User: A surface rich in arginine, with exposed hydrophobic side chains nearby, asks a binder to accommodate both charge and grease. How does a nanobody manage that on the ribonuclease P protein component from Pseudomonadota?

Target: MASYPRTCRLTRPSEFQYVFERGLHRRVQVQGLFARVRESSSSQARLGFALSKRSLKHAVDRNRVKRLTRESFRLHREQLPRLDMVIITQSEVAQLNNAAILQQLDILWEQLSRLYPALKTTPQAKLTV

Starting nanobody: DVQLVESGGGLVQPGGSLRLSCVASGFTVGDDGVGWVRQAPGKGLEWVSYIILDVLTFYADSVEGRFAISRDNAKNTLYLQMNRLKPEDTAVYYCAKEYWVDRGIYSESRFIAGQGTQVTVSS

Co-folded model of the target and the binder:
């Protein structure tokens, strides 16, 4: 079973501040979602959320996006670049069903992997034999 | 044309308060980040506070608990309430707005700043 440990979650204010600090900041957009990203200070990809009530006013919609994103991230995290990623929604996402959101997340992960090929090779992949 | 106009600076005694304002024009405040940067005499730029999406706020360690950032989207205005001011807070304060440059499959952030407002904290 793929894990989603606390070490791959962005939860502390300082961890979010790192992603939003001055420097090279990039944003990758898919339908209804975008990720604001920065090279991780850790050895692994990390995931955080900034889901405002302005973009998704109902908590059930915010919780649905979080759940689906965590599920997809958990399944892909070992192949993802070592990025700190903050997921941000646009209001359109409330109109997408679960399969469509998962499809957009697959596109997002592929685009991030294309952007950061140097960060994809992890020592853990070679050590798991 | 994007413009940022800072105001509210001045001379104040230690322990005093000031409220900085930044009126924005030429863009709609929204998903982009806005904040305050300062430059003390002879020093580099330092982020003071930053707000994104009305959800995330950040403060430099040196001002946390003393300064409060806020945004009035209807007036397209950013505020910085500065309390318990110290001589170390003496600087030119700039309002800065994030914008995005399209690079194909991703966008990169850039910042534009206004002309600044002088804050001087002195006995």

Advisor: Each trial tests changes against the running best, initially this nanobody. All structures and effects on binding are a prediction model's presumably reasonable guesses, not measurements. Numbering is sequential along each chain and follows no antibody scheme.

User: What does Glu98Trp do?

Advisor: Predicted affinity falls. Binder Glu98 forms a salt bridge with target Arg36, whereas with tryptophan the model cannot place the nanobody reliably. Trading a complementary charge for a bulky neutral ring is a plausible cause. Glu98 stays.

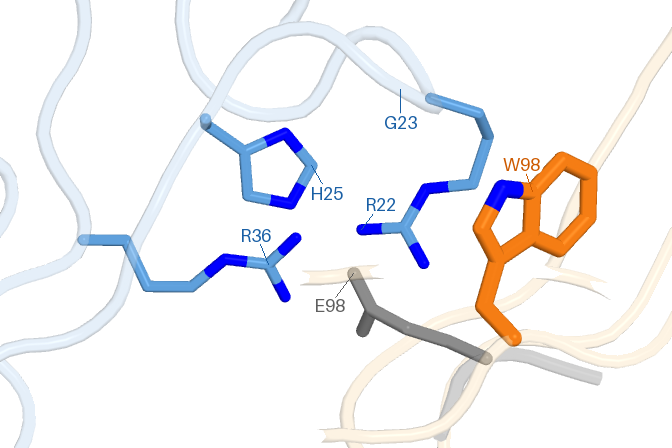
Glu98Trp beside target Arg22, Gly23, His25 and Arg36, with the old side chain gray, the new one orange and target residues blue. In every panel, a dashed line is a polar contact in that particular model; only those that persist from model to model count as bonds in the text.

User: And Ile52Phe?

Advisor: The nanobody is more likely to bind, by the model. Isoleucine rests against target Phe20, while phenylalanine reaches both Phe20 and Ile88, perhaps filling this hydrophobic patch better. Nearby, binder Leu53 leaves target Ile88, and binder Asp54 trades its salt bridge to target Arg54 for hydrogen bonds with target Ser52 and the Lys53 backbone. Phe52 is carried forward.

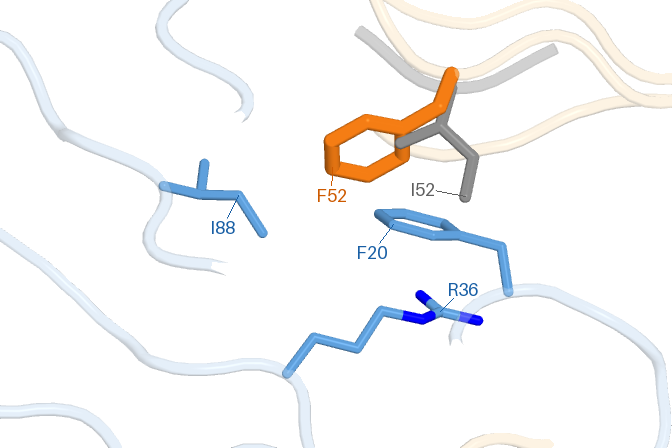
Ile52Phe with target Phe20, Arg36 and Ile88.

User: What about Ile105Gly?

Advisor: Predicted binding is about the same. Isoleucine lies against target Leu115, while glycine only grazes target Val28, and binder Leu56 loses touch with target Ala50. These contacts seem to contribute little. The running best keeps Ile105.

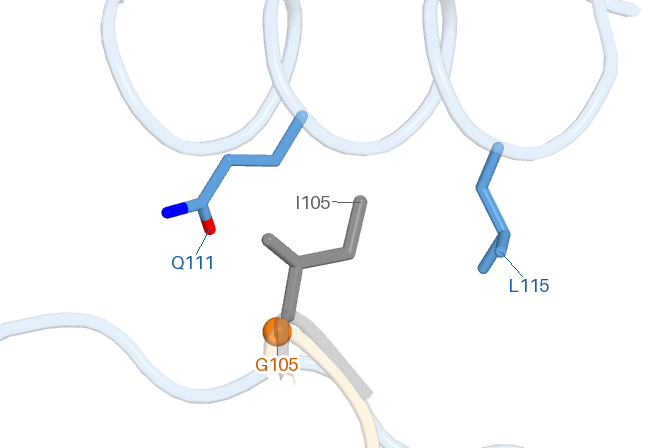
Ile105Gly with target Gln111 and Leu115.

User: How do Gly30Asp and Phe52Tyr fare together?

Advisor: Predicted affinity holds roughly steady. Binder Asp30 keeps glycine's backbone hydrogen bond to target Arg54 and adds packing and a salt bridge there. Tyr52 touches target Phe20 and Ile88, as phenylalanine does. The new charge pair may barely repay the cost of shedding water, or the changes may offset each other. Neither is kept.

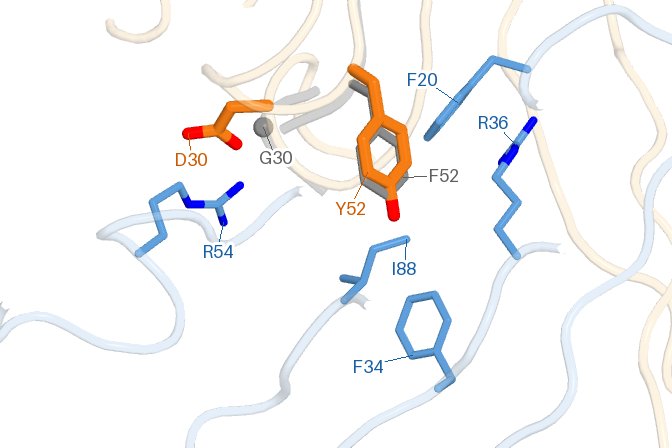
Gly30Asp and Phe52Tyr with target Phe20, Phe34, Arg36, Arg54 and Ile88.

User: What happens with Phe58His?

Advisor: It brings a large predicted loss. Binder Phe58 sits against Phe16, Gln17 and Phe20 on a target helix, and with histidine no dependable binding arrangement emerges. The smaller, more polar ring is probably a poor partner for those two phenylalanines. Phe58 remains.

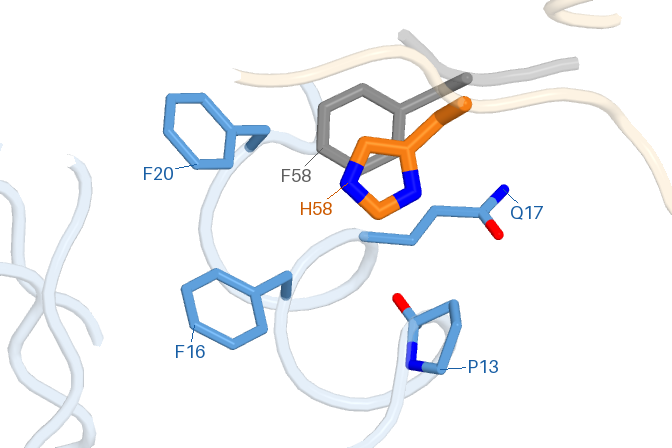
Phe58His with target Pro13, Phe16, Gln17 and Phe20.

User: And Tyr50Phe with Val55Ile?

Advisor: The model sees little difference in binding. Binder Tyr50 touches target Phe20, but Phe50 finds no consistent partner. Val55 meets target Ala50 and Ser52, and Ile55 only the serine.

Elsewhere, target Arg54 loses its bonds to binder Gly30 and Asp31 but meets binder Val29. Binder Asp31 now touches target Phe34, and binder Phe52 exchanges target Ile88 for Arg36. These shifts may balance out, and neither change is adopted.

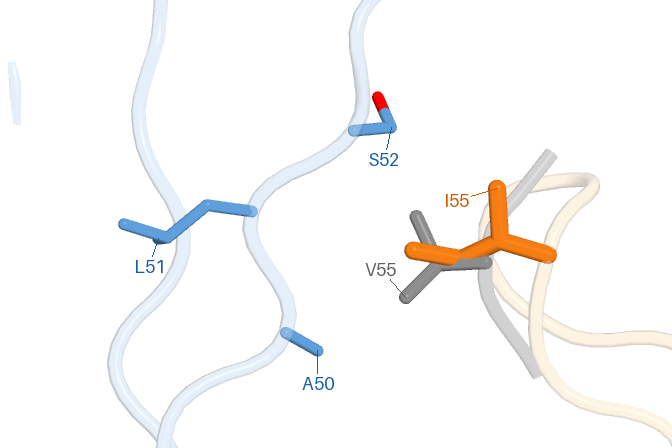
Val55Ile with target Ala50, Leu51 and Ser52.

User: What comes of Asp102Asn with Ser109Asp?

Advisor: Predicted affinity rises. Binder residue 102 has no lasting target contact in either form. Ser109 makes a backbone-to-backbone hydrogen bond with target His25. Asp109 instead nestles against target Arg22 and His25, forming a salt bridge with Arg22 and a hydrogen bond to the Gly23 backbone.

Binder Tyr50 also gains packing against target Arg22 and hydrogen bonds to Arg22 and Arg36, while binder Trp100 leaves target Arg26. The contacts point toward Asp109, though this trial cannot separate the two changes. Both join the running best.

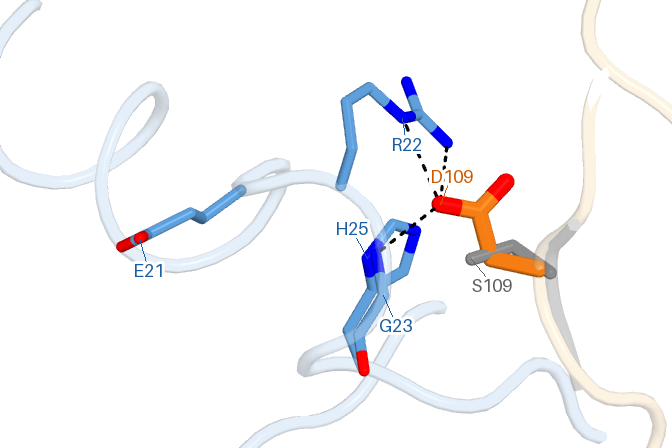
Ser109Asp with target Glu21, Arg22, Gly23 and His25.

User: What does Tyr106Trp do?

Advisor: Predicted binding is essentially unchanged. Either ring leans on target Arg26 and Leu115, so the larger one finds no new partner. Tyr106 stays.

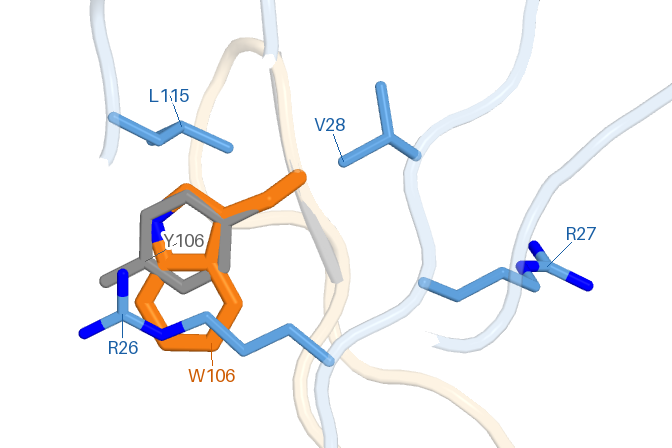
Tyr106Trp with target Arg26, Arg27, Val28 and Leu115.

User: And Tyr59His?

Advisor: The nanobody is about as likely to bind, by the model. Tyr59 hydrogen-bonds through its backbone to target Gln17, which His59 merely brushes. That bond appears to matter little, and the running best retains tyrosine.

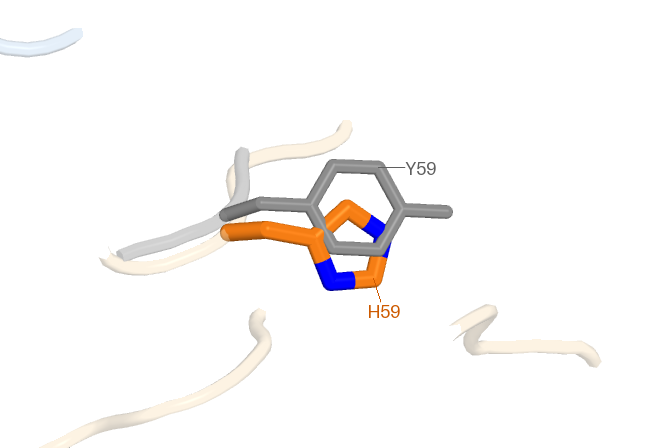
Tyr59His, with no target residue near enough to be drawn.

User: How does Asp54Gln fare?

Advisor: Predicted binding is much weaker. Binder Asp54 fits against a target loop, touching Ser52 and Arg54 and hydrogen-bonding to Ser52 and the Lys53 backbone. Glutamine only skims target Arg54. Binder Gly30 also loses its hydrogen bond to that arginine, and binder Leu53 separates from target Ser52. The loop seems to suit a short carboxylate better than a longer, neutral amide. Asp54 is kept.

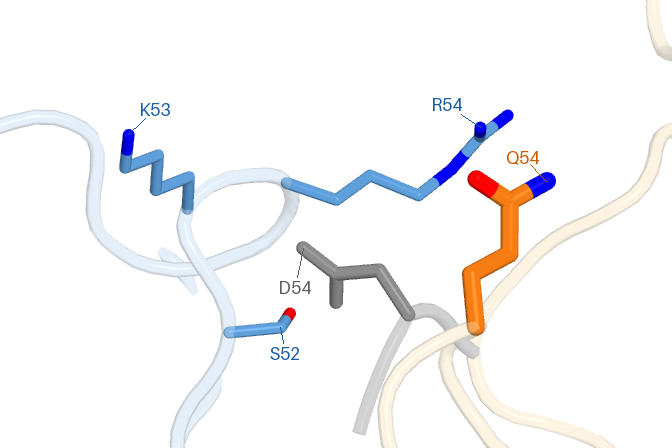
Binder Asp54Gln with target Ser52, Lys53 and Arg54.

User: What about Ser107Gln?

Advisor: This is a predicted gain. Serine pairs backbone to backbone with Arg27 on a target strand. Glutamine preserves that pairing and adds a hydrogen bond and packing with the same arginine, probably because its longer side chain can reach alongside it. Gln107 enters the running best.

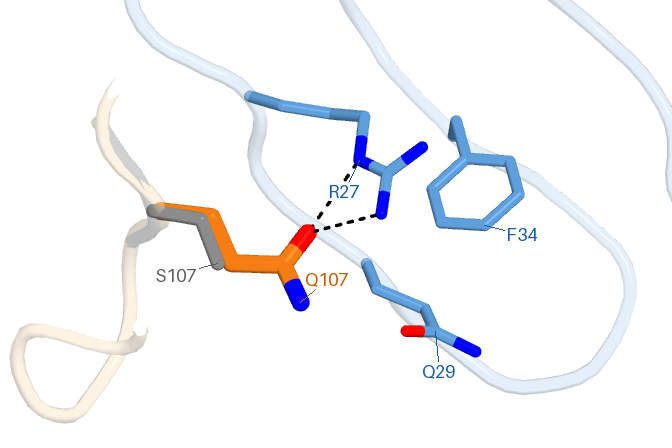
Ser107Gln with target Arg27, Gln29 and Phe34.

User: What happens with Asp54Arg?

Advisor: Predicted affinity falls sharply. Aspartate's hydrogen bonds to target Ser52 and Lys53 disappear, and the new arginine sits near target Arg54, where like charges presumably repel. Binder Gly30 and Leu53 again lose their hold on this loop. Since neutral glutamine also fares badly, losing aspartate's fit may matter even without repulsion. Asp54 remains.

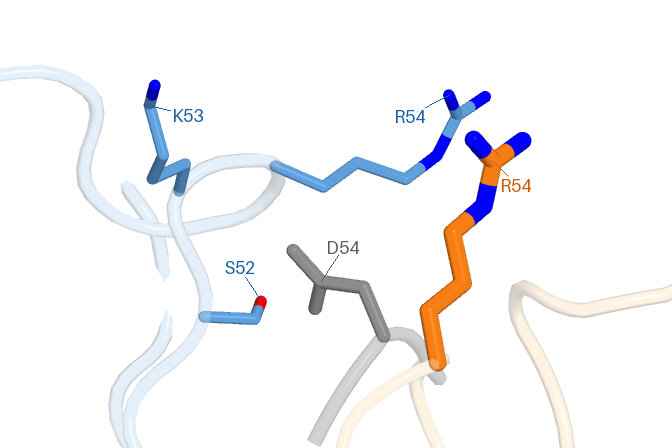
Binder Asp54Arg with target Ser52, Lys53 and Arg54.

User: And Asp109Leu?

Advisor: By the model, the nanobody is far less likely to bind. Leucine still touches target His25 and pairs with its backbone, but lacks aspartate's bonds to target Arg22 and Gly23. Binder Tyr50 disengages from target Arg22, and binder Phe52 from target Arg36. Binder Trp100 regains target Arg26, apparently too little to replace that network. Asp109 stays.

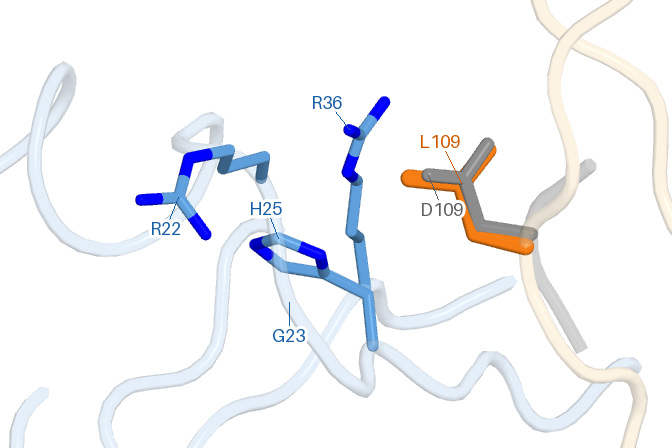
Asp109Leu with target Arg22, Gly23, His25 and Arg36.

User: What do Phe58Met and Glu98Trp do together?

Advisor: The predicted loss is large. In the running best, Phe58 covers target Phe16, Gln17 and Phe20, and Glu98 forms salt bridges with target Arg22 and Arg36. The variant has no trustworthy docked position from which to read contacts. Glu98Trp alone already unsettles the starting design, so methionine's share is unknown. Neither is carried forward.

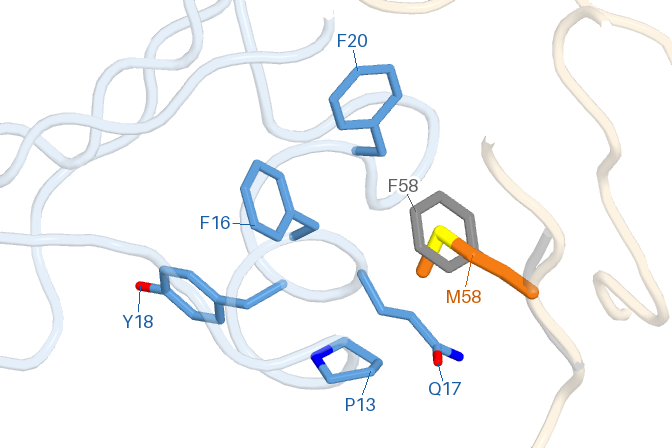
Phe58Met, with the variant laid onto the earlier design's pose, beside target Pro13, Phe16, Gln17, Tyr18 and Phe20.

User: How about Asp109Ser?

Advisor: Predicted binding is far weaker. Serine touches target His25 and hydrogen-bonds to its backbone, but gives up the links to target Arg22 and Gly23. Binder Tyr50 loses its bonds to target Arg22 and Arg36, while binder Trp100 returns to target Arg26.

Because binder Asn102 is still present, this reversal isolates the value of Asp109, which is retained. Both a nonpolar and a small polar replacement fall short, suggesting that the charge matters.

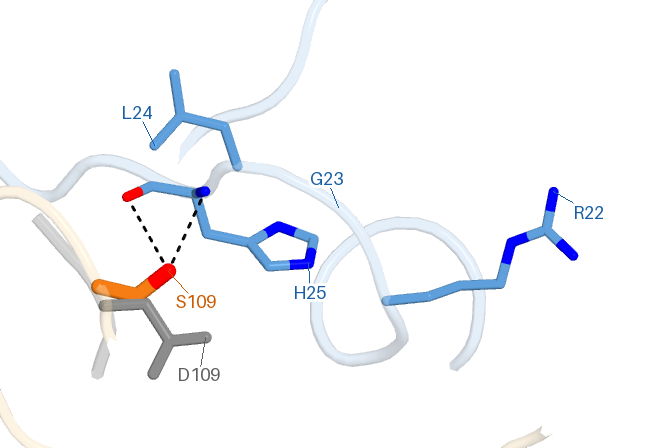
Asp109Ser with target Arg22, Gly23, Leu24 and His25.

User: What does Glu98His do?

Advisor: Predicted affinity drops steeply. Glutamate bridges target Arg22 and Arg36, whereas histidine scarcely reaches Arg36. Binder Tyr50 loses target Arg22, binder Phe52 loses target Arg36, and binder Arg71 comes near the like-charged target Arg54. Binder Asp109 picks up a salt bridge to target Arg36 and a backbone bond to target His25 without making up the deficit. A mostly neutral ring probably cannot hold the two arginines as an acid does. Glu98 stays.

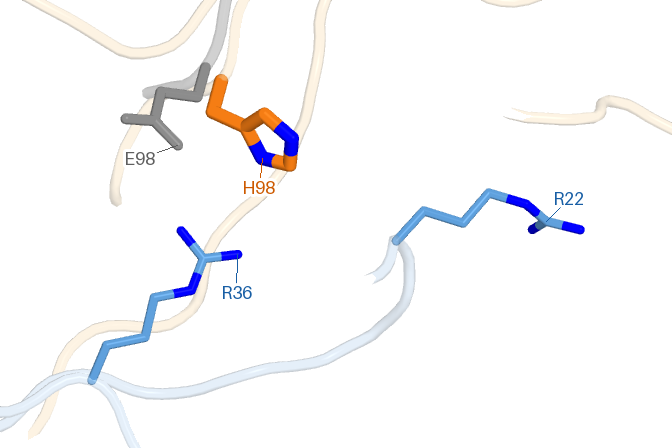
Glu98His with target Arg22 and Arg36.

User: Which design is best overall?

Advisor: The one carrying Ile52Phe, Asp102Asn, Ser107Gln and Ser109Asp. Its predicted binding is far stronger than the starting nanobody's, and its interface is modelled with confidence.

Final nanobody: DVQLVESGGGLVQPGGSLRLSCVASGFTVGDDGVGWVRQAPGKGLEWVSYIFLDVLTFYADSVEGRFAISRDNAKNTLYLQMNRLKPEDTAVYYCAKEYWVNRGIYQEDRFIAGQGTQVTVSS

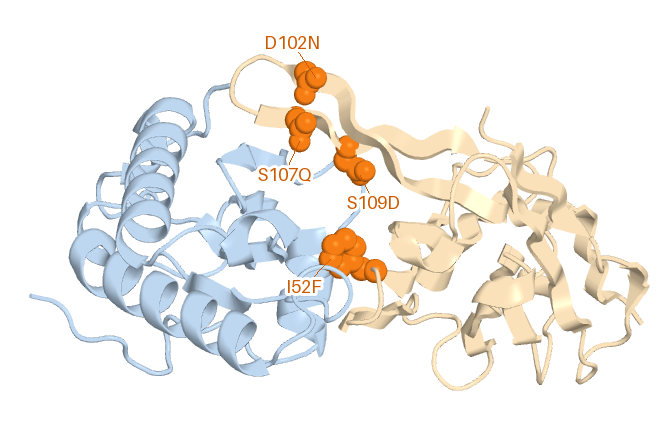
The whole final complex, with the target pale blue, the binder pale orange and side chains that differ from the start as orange spheres.

User: So what does this target want from a binder?

Advisor: The predictions favor well-placed acids around an aromatic center. Binder Glu98 pairs with target Arg22 and Arg36, supported by binder Asp109 and Tyr50, while the short binder Asp54 hydrogen-bonds to the target loop at Ser52 and Lys53.

Aromatic rings suit the patch around target Phe20: phenylalanine at binder position 58, and phenylalanine or possibly tyrosine at 52. At binder position 107, glutamine adds to a backbone pairing with target Arg27.

Binder positions 59, 105 and 106 tolerate the replacements tried, and Asn102 has no demonstrated benefit of its own. An extra salt bridge, as from binder Asp30, does not guarantee a predicted gain. The predictions argue against removing the acids at binder positions 54, 98 or 109, putting a positive charge beside target Arg54, or replacing binder Phe58 with a more polar ring such as histidine.